Student: Which surface of the target does this binder cover? The target is tryptophan synthase subunit alpha from Actinomadura: MSSPDELIRLSPDEAFVLYDFAHRLVLDISAKEVEAIFEDRGEWMALSSVLGQLETRLPQIFMPDYRERLHAARVRLRPLGDQADEEYGADEGC

The starting design is a 93-residue minibinder: DEEEEEEEEEMEELAEEIQEKLYKKMKEKITDEIKKKMGDEMIERMEDFIEKFAKRFAKILMLSDMSKEEIARLAVAQFEKILDEAIEYVMSQ

Predicted starting complex, target first:
């Protein structure tokens, strides 16, 4: 067990969106739901480790504009052709 | 099995214990000066985070061989790193 750690490079948007997803999956799931979503508890532990590394790097997760930041990051990460945002222009009366 | 209910209760008790320790740590580190720079909304988000964070660490009791004491120690240490980074971020604005 002397293999070096694996390193992953994430853009700021990738880190933030991944944090939000992992946070909901790991922190909001009861023990019963863990058994339903994760095939093995090692998967939960691995994801929790990733979450732990992200949360020490993203103090903006506590900022009041969290939702706006998250939405913008999600839009920027979408595939080409799916980047339209219906909120632009502020006449969203539907 | 009937033992599942006892394990869940033990996990919930650990979560409450960790949550109390984290609130104590937060009150120790967030002075009135820092609280002013953070603002009420940021403080509320951190308090909500503490509750969920404590539950995450308590769940480790059911998923590993770690003791309650070791889990609580790790939770406090990790939260302190998070708190220090948040304080540094706000104070550098």
């Amino acid at each position: 067990m002397s293999s070096p750690d694996e390193l992953i490079r994430l853009s700021p948007d990738e880190a933030f969106v991944l944090y939000d997803f992992a946070h909901r999956l790991v922190l909001d799931i009861s023990a019963k739901e863990v058994e339903a979503i994760f095939e093995d508890r090692g998967e939960w532990m691995a994801l929790s480790s990733v979450l732990g590394q992200l949360e020490t790097r993203l103090p903006q997760i506590f900022m009041p504009d969290y939702r706006e930041r998250l939405h913008a990051a999600r839009v920027r990460l979408r595939p080409l052709g799916d980047q339209a945002d219906e909120e632009y222009g502020a006449d969203e009366g539907c | 099995d009937e033992e599942e209910e006892e394990e869940e209760e033990e996990m919930e008790e650990l979560a409450e214990e960790i949550q109390e320790k984290l609130y104590k740590k937060m009150k120790e580190k967030i002075t009135d000066e820092i609280k002013k720079k953070m603002g009420d909304e940021m403080i509320e988000r951190m308090e909500d985070f503490i509750e969920k964070f404590a539950k995450r660490f308590a769940k480790i009791l059911m998923l590993s061989d770690m003791s309650k004491e070791e889990i609580a120690r790790l939770a406090v240490a990790q939260f302190e790193k998070i708190l220090d980074e948040a304080i540094e971020y706000v104070m550098s604005q």

Tutor: It covers a mostly helical patch, running from the target's Trp44 and Met45, past Glu55, to Pro59 and Phe62. The binder's third and fourth helices lie across it. All structures and outcomes here are computed rather than measured, so real binding may differ. Each step changes the binder, beginning from the running best, which for now is the starting design.

Student: The first step changes arginine 56 to leucine and glutamine 78 to histidine. The arginine lies against target Val26, Trp44 and Leu51 and forms a salt bridge with Glu55; the glutamine hydrogen-bonds to Glu55 and the Gly52 backbone. Does this variant bind less well?

Tutor: Yes, far less well by prediction, and it has no reliable placement on the target. Leucine cannot pair with an acid, which is a plausible cause, though the histidine may contribute.

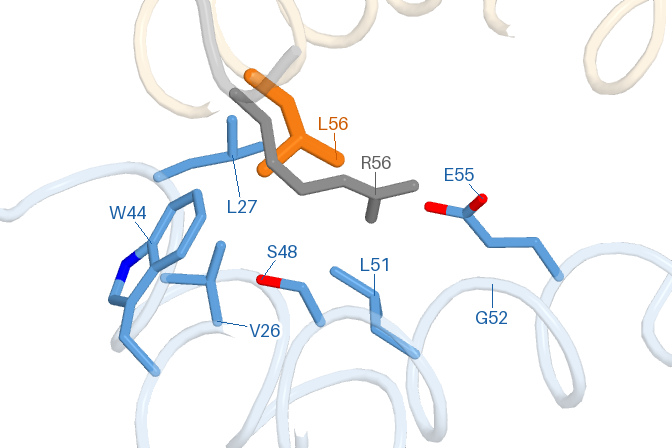
Arginine 56 to leucine near target Val26, Trp44 and Glu55, with the old side chain gray, the new one orange and target residues blue. Dashes in these pictures mark polar contacts in a single prediction; the discussion ignores those that don't recur across predictions.

Student: Take glutamate 41 to aspartate and phenylalanine 49 to histidine. The originals touch target Pro64 and Phe62, respectively. Would this variant be preferred?

Tutor: No, the running best is predicted to bind better. Both contacts persist, and the histidine hydrogen-bonds to target Glu55, while binder Gln78 loses its bond there. A polar ring may suit Phe62 less well than a hydrophobic one.

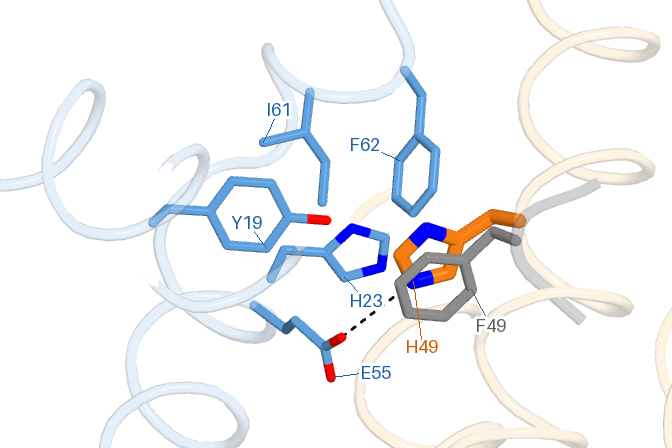
Phenylalanine 49 to histidine, beside target Glu55 and Phe62.

Student: How would leucine 63 to tyrosine, glutamine 78 to histidine and glutamate 85 to phenylalanine affect engagement? The leucine meets target Arg41 and Trp44, the glutamine bonds to Gly52 and Glu55, and the glutamate touches Pro59.

Tutor: Predicted engagement stays about the same, so none is kept. The tyrosine adds target Val34 and Met45, the histidine preserves both bonds, and the phenylalanine adds Thr56 and Arg57. Binder Met62 leaves target Ala31. Broader contact brings no evident benefit here.

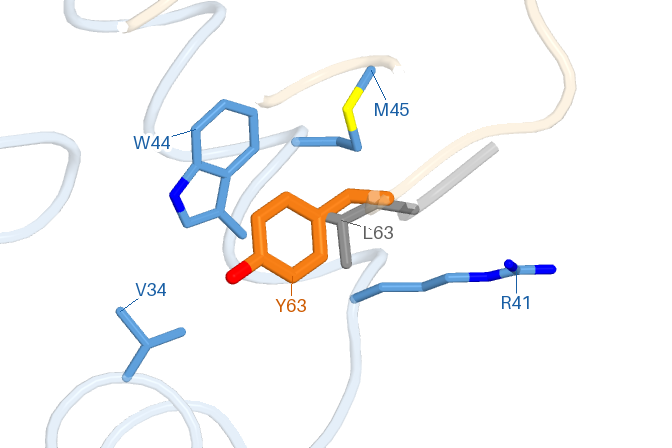
Leucine 63 to tyrosine, among target Val34, Arg41, Trp44 and Met45.

Student: What do glutamate 41 to tryptophan and phenylalanine 53 to tryptophan do to affinity? The glutamate rests on target Pro64, the phenylalanine on Glu55.

Tutor: They sharply reduce predicted affinity, leaving the binding arrangement uncertain. Extra bulk beside target Glu55 may crowd the middle of the interface, but neither change is tested alone.

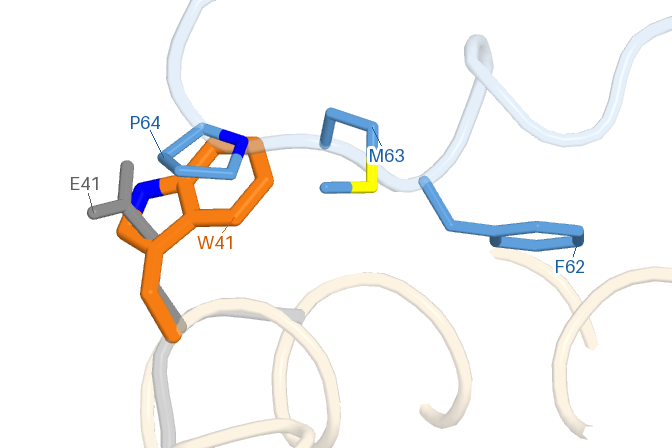
Glutamate 41 to tryptophan, near target Phe62, Met63 and Pro64.

Student: Next come glutamate 41 to arginine, arginine 45 to lysine and isoleucine 82 to alanine. The glutamate touches target Pro64; the arginine contacts Phe62 and Tyr66 and bonds to the Met63 backbone; the isoleucine meets Glu55, Thr56 and Phe62. Is binding poorer?

Tutor: Yes, it is modelled as weaker. Position 41 still touches target Pro64, and the lysine lies along Phe62, Met63 and Pro64 without the backbone bond. Alanine hardly reaches the isoleucine's partners. Either loss could be responsible.

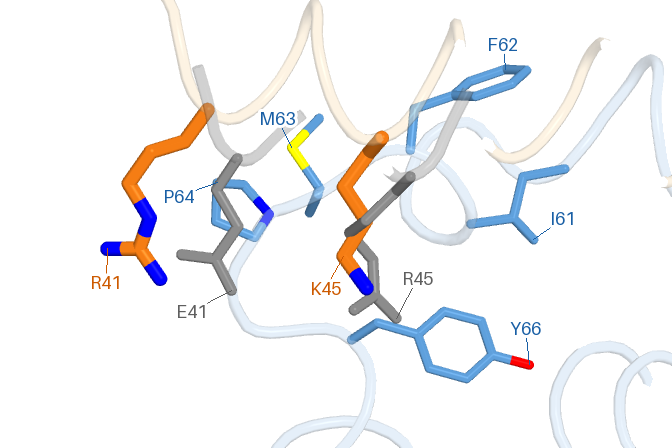
Arginine 45 to lysine and glutamate 41 to arginine, by target Phe62, Met63 and Pro64.

Student: Would methionine 42 to isoleucine, lysine 52 to asparagine and isoleucine 82 to lysine be preferred? The methionine touches target Phe62 and Met63, the lysine Leu27, and the isoleucine Glu55, Thr56 and Phe62.

Tutor: No, the running best is expected to bind far better, and the variant finds no convincing fit. Burying a charge beside target Phe62 could be costly, though the other changes may matter too.

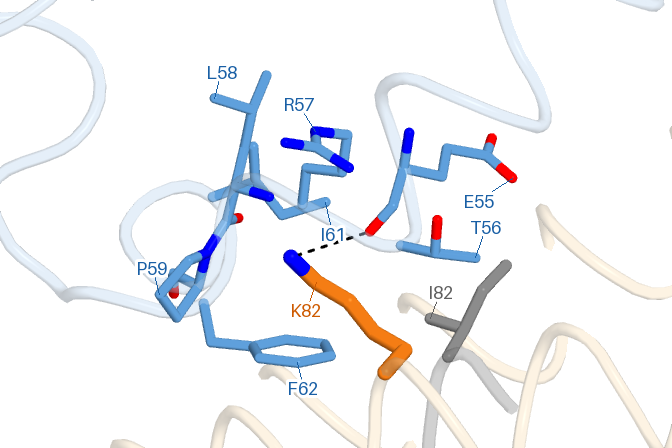
Isoleucine 82 to lysine, near target Glu55, Thr56 and Phe62.

Student: How would phenylalanine 49 to glutamine and arginine 56 to proline alter engagement? These residues supply a contact with target Phe62 and the bridge to Glu55.

Tutor: They greatly weaken predicted engagement, with no dependable complex to inspect. Proline probably disturbs the binder's third helix, on top of the missing charge and aromatic ring.

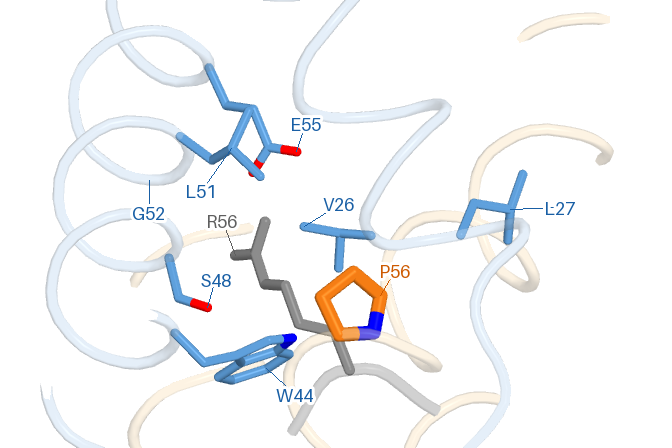
Arginine 56 to proline, near target Trp44, Leu51 and Glu55.

Student: What happens to affinity with glutamate 41 to isoleucine, arginine 56 to lysine and glutamate 85 to arginine? Their target partners include Pro64, Glu55 and Pro59, respectively.

Tutor: Predicted affinity is essentially unchanged, so the starting design stays. The lysine keeps the Glu55 salt bridge and lies against target Val26, Leu27 and Trp44, while the other two retain their partners. This suggests that position 56 needs a positive charge on a long chain, which either residue provides.

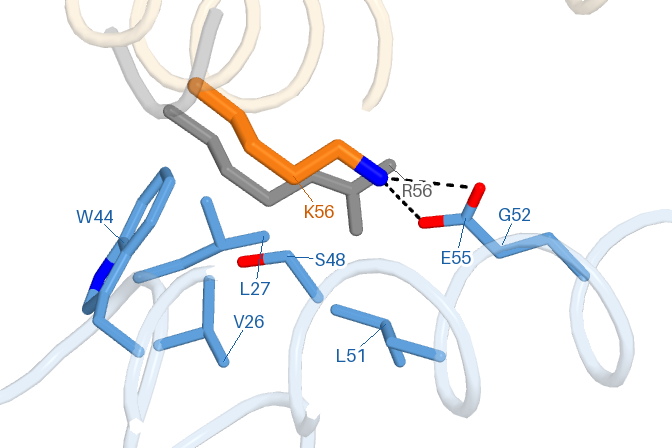
Arginine 56 to lysine, with target Val26, Leu27, Trp44 and Glu55.

Student: Consider arginine 56 to isoleucine and lysine 59 to aspartate. The arginine pairs with target Glu55; the lysine rests on Trp44 and bonds to the Ile29 backbone. Does the variant bind less well?

Tutor: Yes, predicted binding is much poorer, and its position is unresolved. Isoleucine cannot form the bridge, and aspartate cannot donate the lysine's hydrogen bond, so two anchors probably go together.

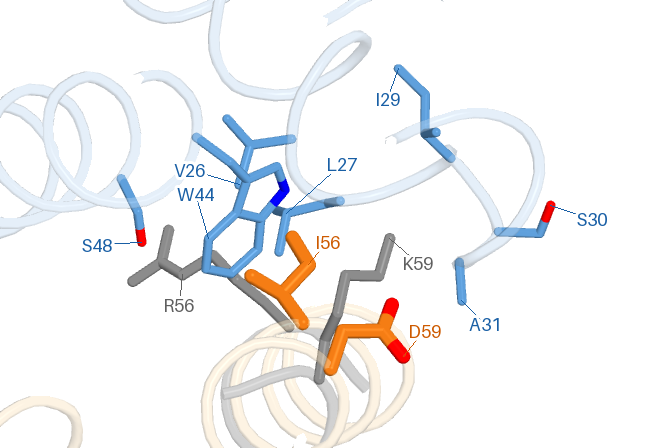
Arginine 56 to isoleucine and lysine 59 to aspartate, overlaid on the earlier design's pose near target Ile29 and Trp44.

Student: Would leucine 63 to phenylalanine with glutamate 88 to alanine be favored? The leucine touches target Arg41 and Trp44; the glutamate has no lasting partner there.

Tutor: No, neither design is predicted to bind better. The ring adds target Val34 and Met45, and the alanine stays out of contact. Binder Ser64 gains target Met45 while binder Met62 loses Ala31, so gains and losses may offset each other.

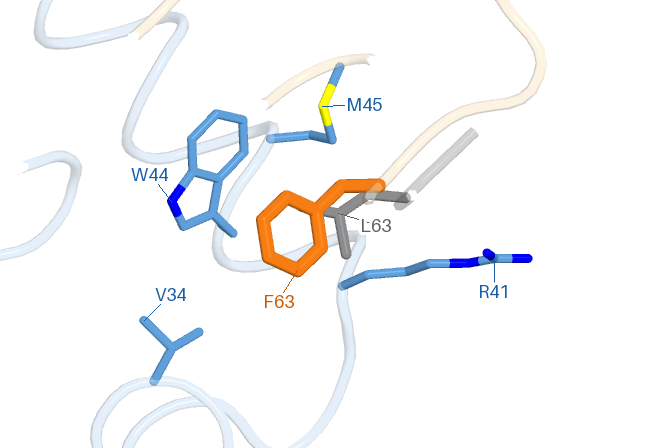
Leucine 63 to phenylalanine, among target Val34, Arg41, Trp44 and Met45.

Student: How does engagement respond to methionine 46 to tryptophan, arginine 56 to phenylalanine and leucine 63 to glutamine? The methionine touches target Phe62, the arginine bridges to Glu55, and the leucine meets Arg41 and Trp44.

Tutor: Computed engagement falls steeply, and no trustworthy placement emerges. The missing positive charge is again a suspect, although added bulk at 46 or polarity at 63 could also hurt.

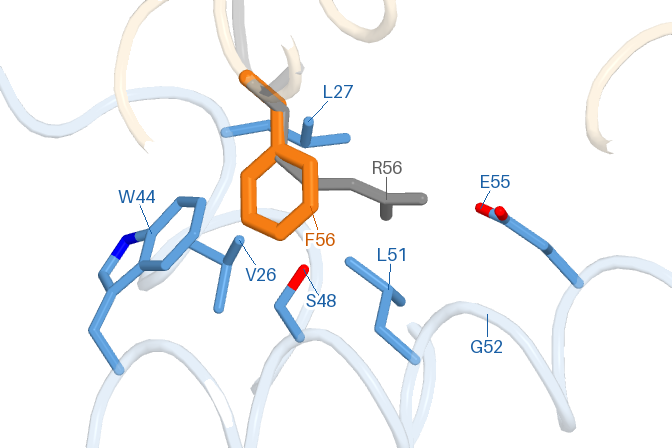
Arginine 56 to phenylalanine, overlaid on the earlier design's pose near target Trp44 and Glu55.

Student: What do lysine 52 to leucine and arginine 56 to aspartate do to affinity? The lysine touches target Leu27, and the arginine spans Val26, Trp44, Leu51 and Glu55.

Tutor: They greatly reduce expected affinity. The leucine makes no persistent contact, and the aspartate touches only target Leu27. The bridge is gone, and an acid near Glu55 may add repulsion.

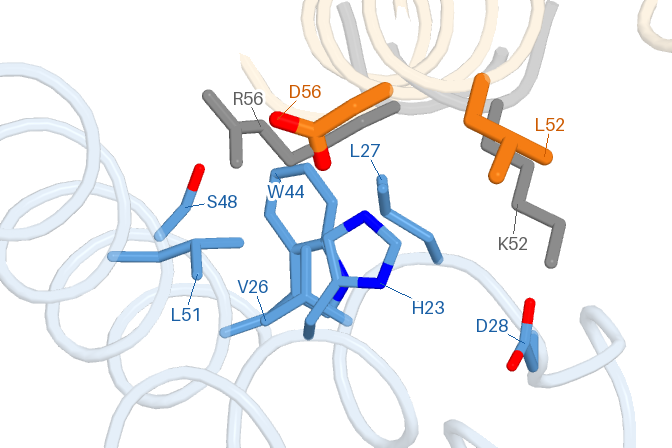
Arginine 56 to aspartate and lysine 52 to leucine, near target Val26, Leu27 and Trp44.

Student: Now lysine 59 to glutamate and alanine 86 to tyrosine. The lysine contacts target Trp44 and the Ile29 backbone; the alanine sits against Phe62. Is binding weaker?

Tutor: Yes, far weaker in the prediction, without a credible bound arrangement. Glutamate cannot replace the lysine as a hydrogen-bond donor, and tyrosine may be too large for the alanine's space. Their effects cannot be separated.

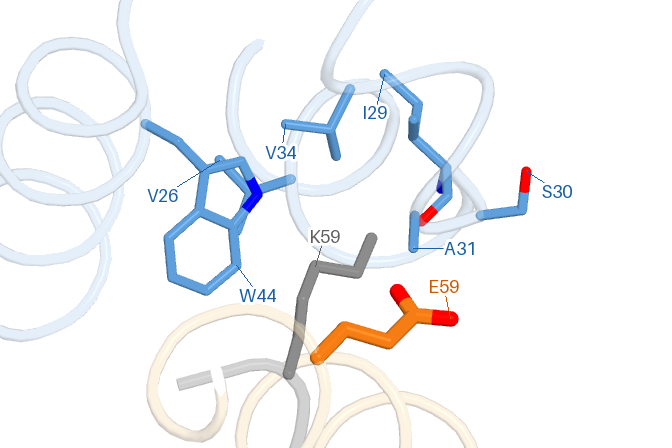
Lysine 59 to glutamate, overlaid on the earlier design's pose near target Ile29 and Trp44.

Student: Would glutamate 41 to proline with leucine 63 to phenylalanine be preferred? The glutamate touches target Pro64, the leucine Arg41 and Trp44.

Tutor: No, predicted binding is about equal, and the starting design remains the running best. The proline retains target Pro64, and the phenylalanine again adds Val34 and Met45. Position 41 seems tolerant, perhaps because it lies at the interface's edge.

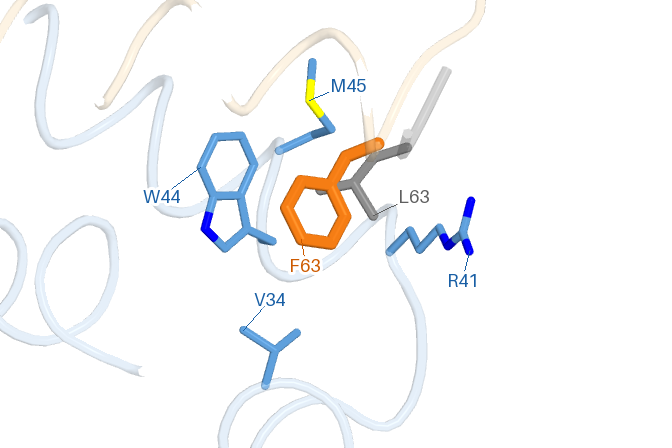
Leucine 63 to phenylalanine, beside target Val34, Arg41, Trp44 and Met45.

Student: How would glutamate 41 to glutamine, phenylalanine 49 to arginine and glutamine 78 to methionine affect engagement? The first two touch target Pro64 and Phe62; the third bonds to Gly52 and Glu55.

Tutor: Modelled engagement is much weaker, and the new contacts cannot be trusted. A charge may be unwelcome against target Phe62, and methionine lacks the amide that makes glutamine's bonds.

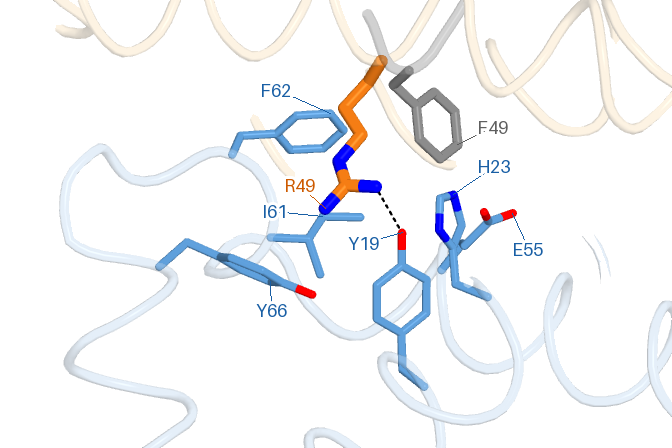
Phenylalanine 49 to arginine, near target Glu55, Ile61 and Phe62.

Student: What about affinity after phenylalanine 49 to leucine, lysine 59 to tryptophan and glutamine 78 to tyrosine? The phenylalanine meets target Phe62, the lysine Ile29 and Trp44, and the glutamine Gly52 and Glu55.

Tutor: Predicted affinity drops sharply, with no settled placement. Large rings may fit poorly where slender side chains reach the target's backbone, and leucine may cover Phe62 less fully.

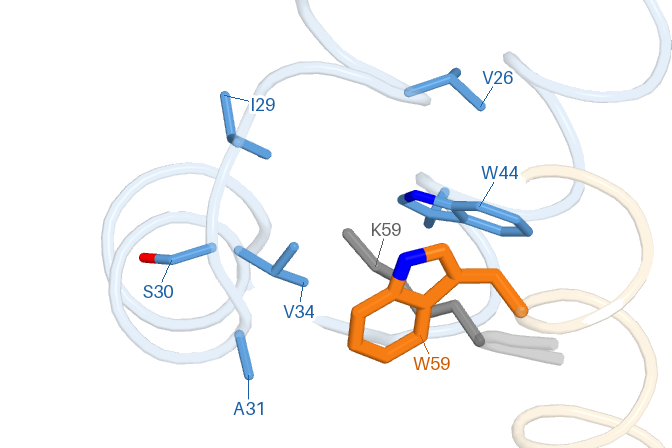
Lysine 59 to tryptophan, near target Val26, Ile29 and Trp44.

Student: Take isoleucine 60 to tyrosine, leucine 63 to tyrosine and alanine 86 to leucine. The isoleucine touches target Trp44 and Met45, the leucine Arg41 and Trp44, and the alanine Phe62. Does this variant bind less well?

Tutor: No, it is predicted to bind better, and all three changes enter the running best. Binder Tyr60 keeps the old contacts and hydrogen-bonds to target Ser48. Binder Tyr63 adds target Met45, and binder Leu86 reaches both Pro59 and Phe62 on the target. Since earlier variants with rings at 63 show no gain, the new bond or fuller packing at 86 seems the likelier cause, though neither is isolated.

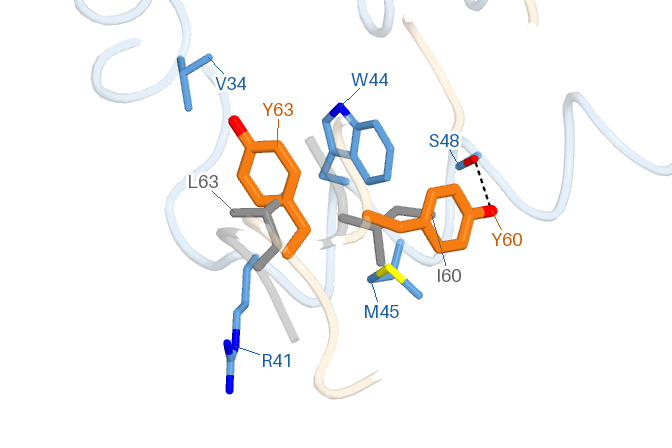
Leucine 63 to tyrosine and isoleucine 60 to tyrosine, by target Arg41, Trp44, Met45 and Ser48.

Student: Would adding methionine 62 to lysine and glutamate 85 to phenylalanine be preferred? In the new running best, the methionine only grazes target Arg41, and the glutamate scarcely reaches Thr56.

Tutor: Yes, it is expected to bind better, and both are kept. The lysine forms a salt bridge with target Glu35, and the phenylalanine lies across Thr56, Arg57, Leu58 and Pro59. Two nearly idle positions gain partners, which probably explains the improvement. The same phenylalanine appears in the third step without a net gain, so the lysine or the altered surroundings may matter.

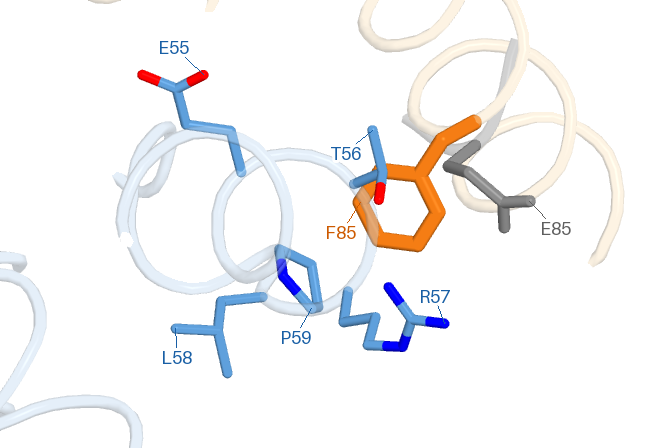
Glutamate 85 to phenylalanine, along target Thr56, Arg57, Leu58 and Pro59.

Student: Which design is best overall?

Tutor: That one, which has a confidently modelled interface and is predicted to bind far better than the start. It carries Tyr60, Lys62, Tyr63, Phe85 and Leu86: DEEEEEEEEEMEELAEEIQEKLYKKMKEKITDEIKKKMGDEMIERMEDFIEKFAKRFAKYLKYSDMSKEEIARLAVAQFEKILDFLIEYVMSQ

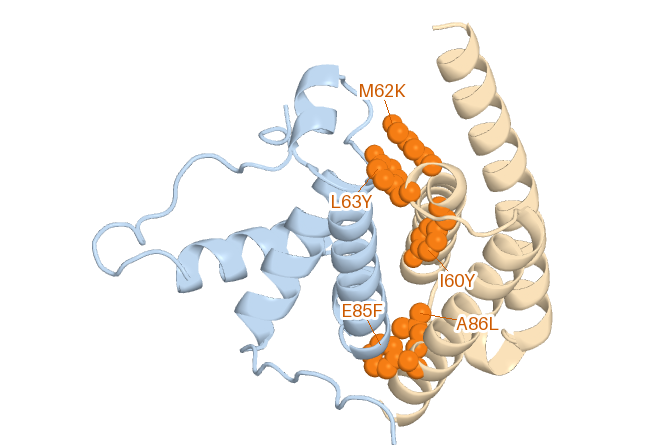
The final complex, with the target pale blue, the binder pale orange and side chains that differ from the start as orange spheres.

Student: So what does this target want from a binder?

Tutor: In the middle, the predictions favor a long, positive side chain at binder position 56, lying against target Trp44 and pairing with Glu55. Every variant without it fares far worse, though always with other changes present. They also favor hydrogen-bond donors at binder positions 45, 59 and 78 that reach the target's backbone.

Around target Pro59 and Phe62, they favor hydrophobic cover from binder Phe49, Ile82, Phe85 and Leu86. At the other end, they favor binder Tyr60 and Tyr63 over target Trp44 and Met45, with a hydroxyl for Ser48, and binder Lys62 opposite target Glu35. Binder position 41 accepts quite different residues.

With the caution that changes come in groups, the predictions argue against acids at binder positions 56 or 59, polar or charged residues at 49, a tiny or charged residue at 82, and tryptophan at 53 or 59.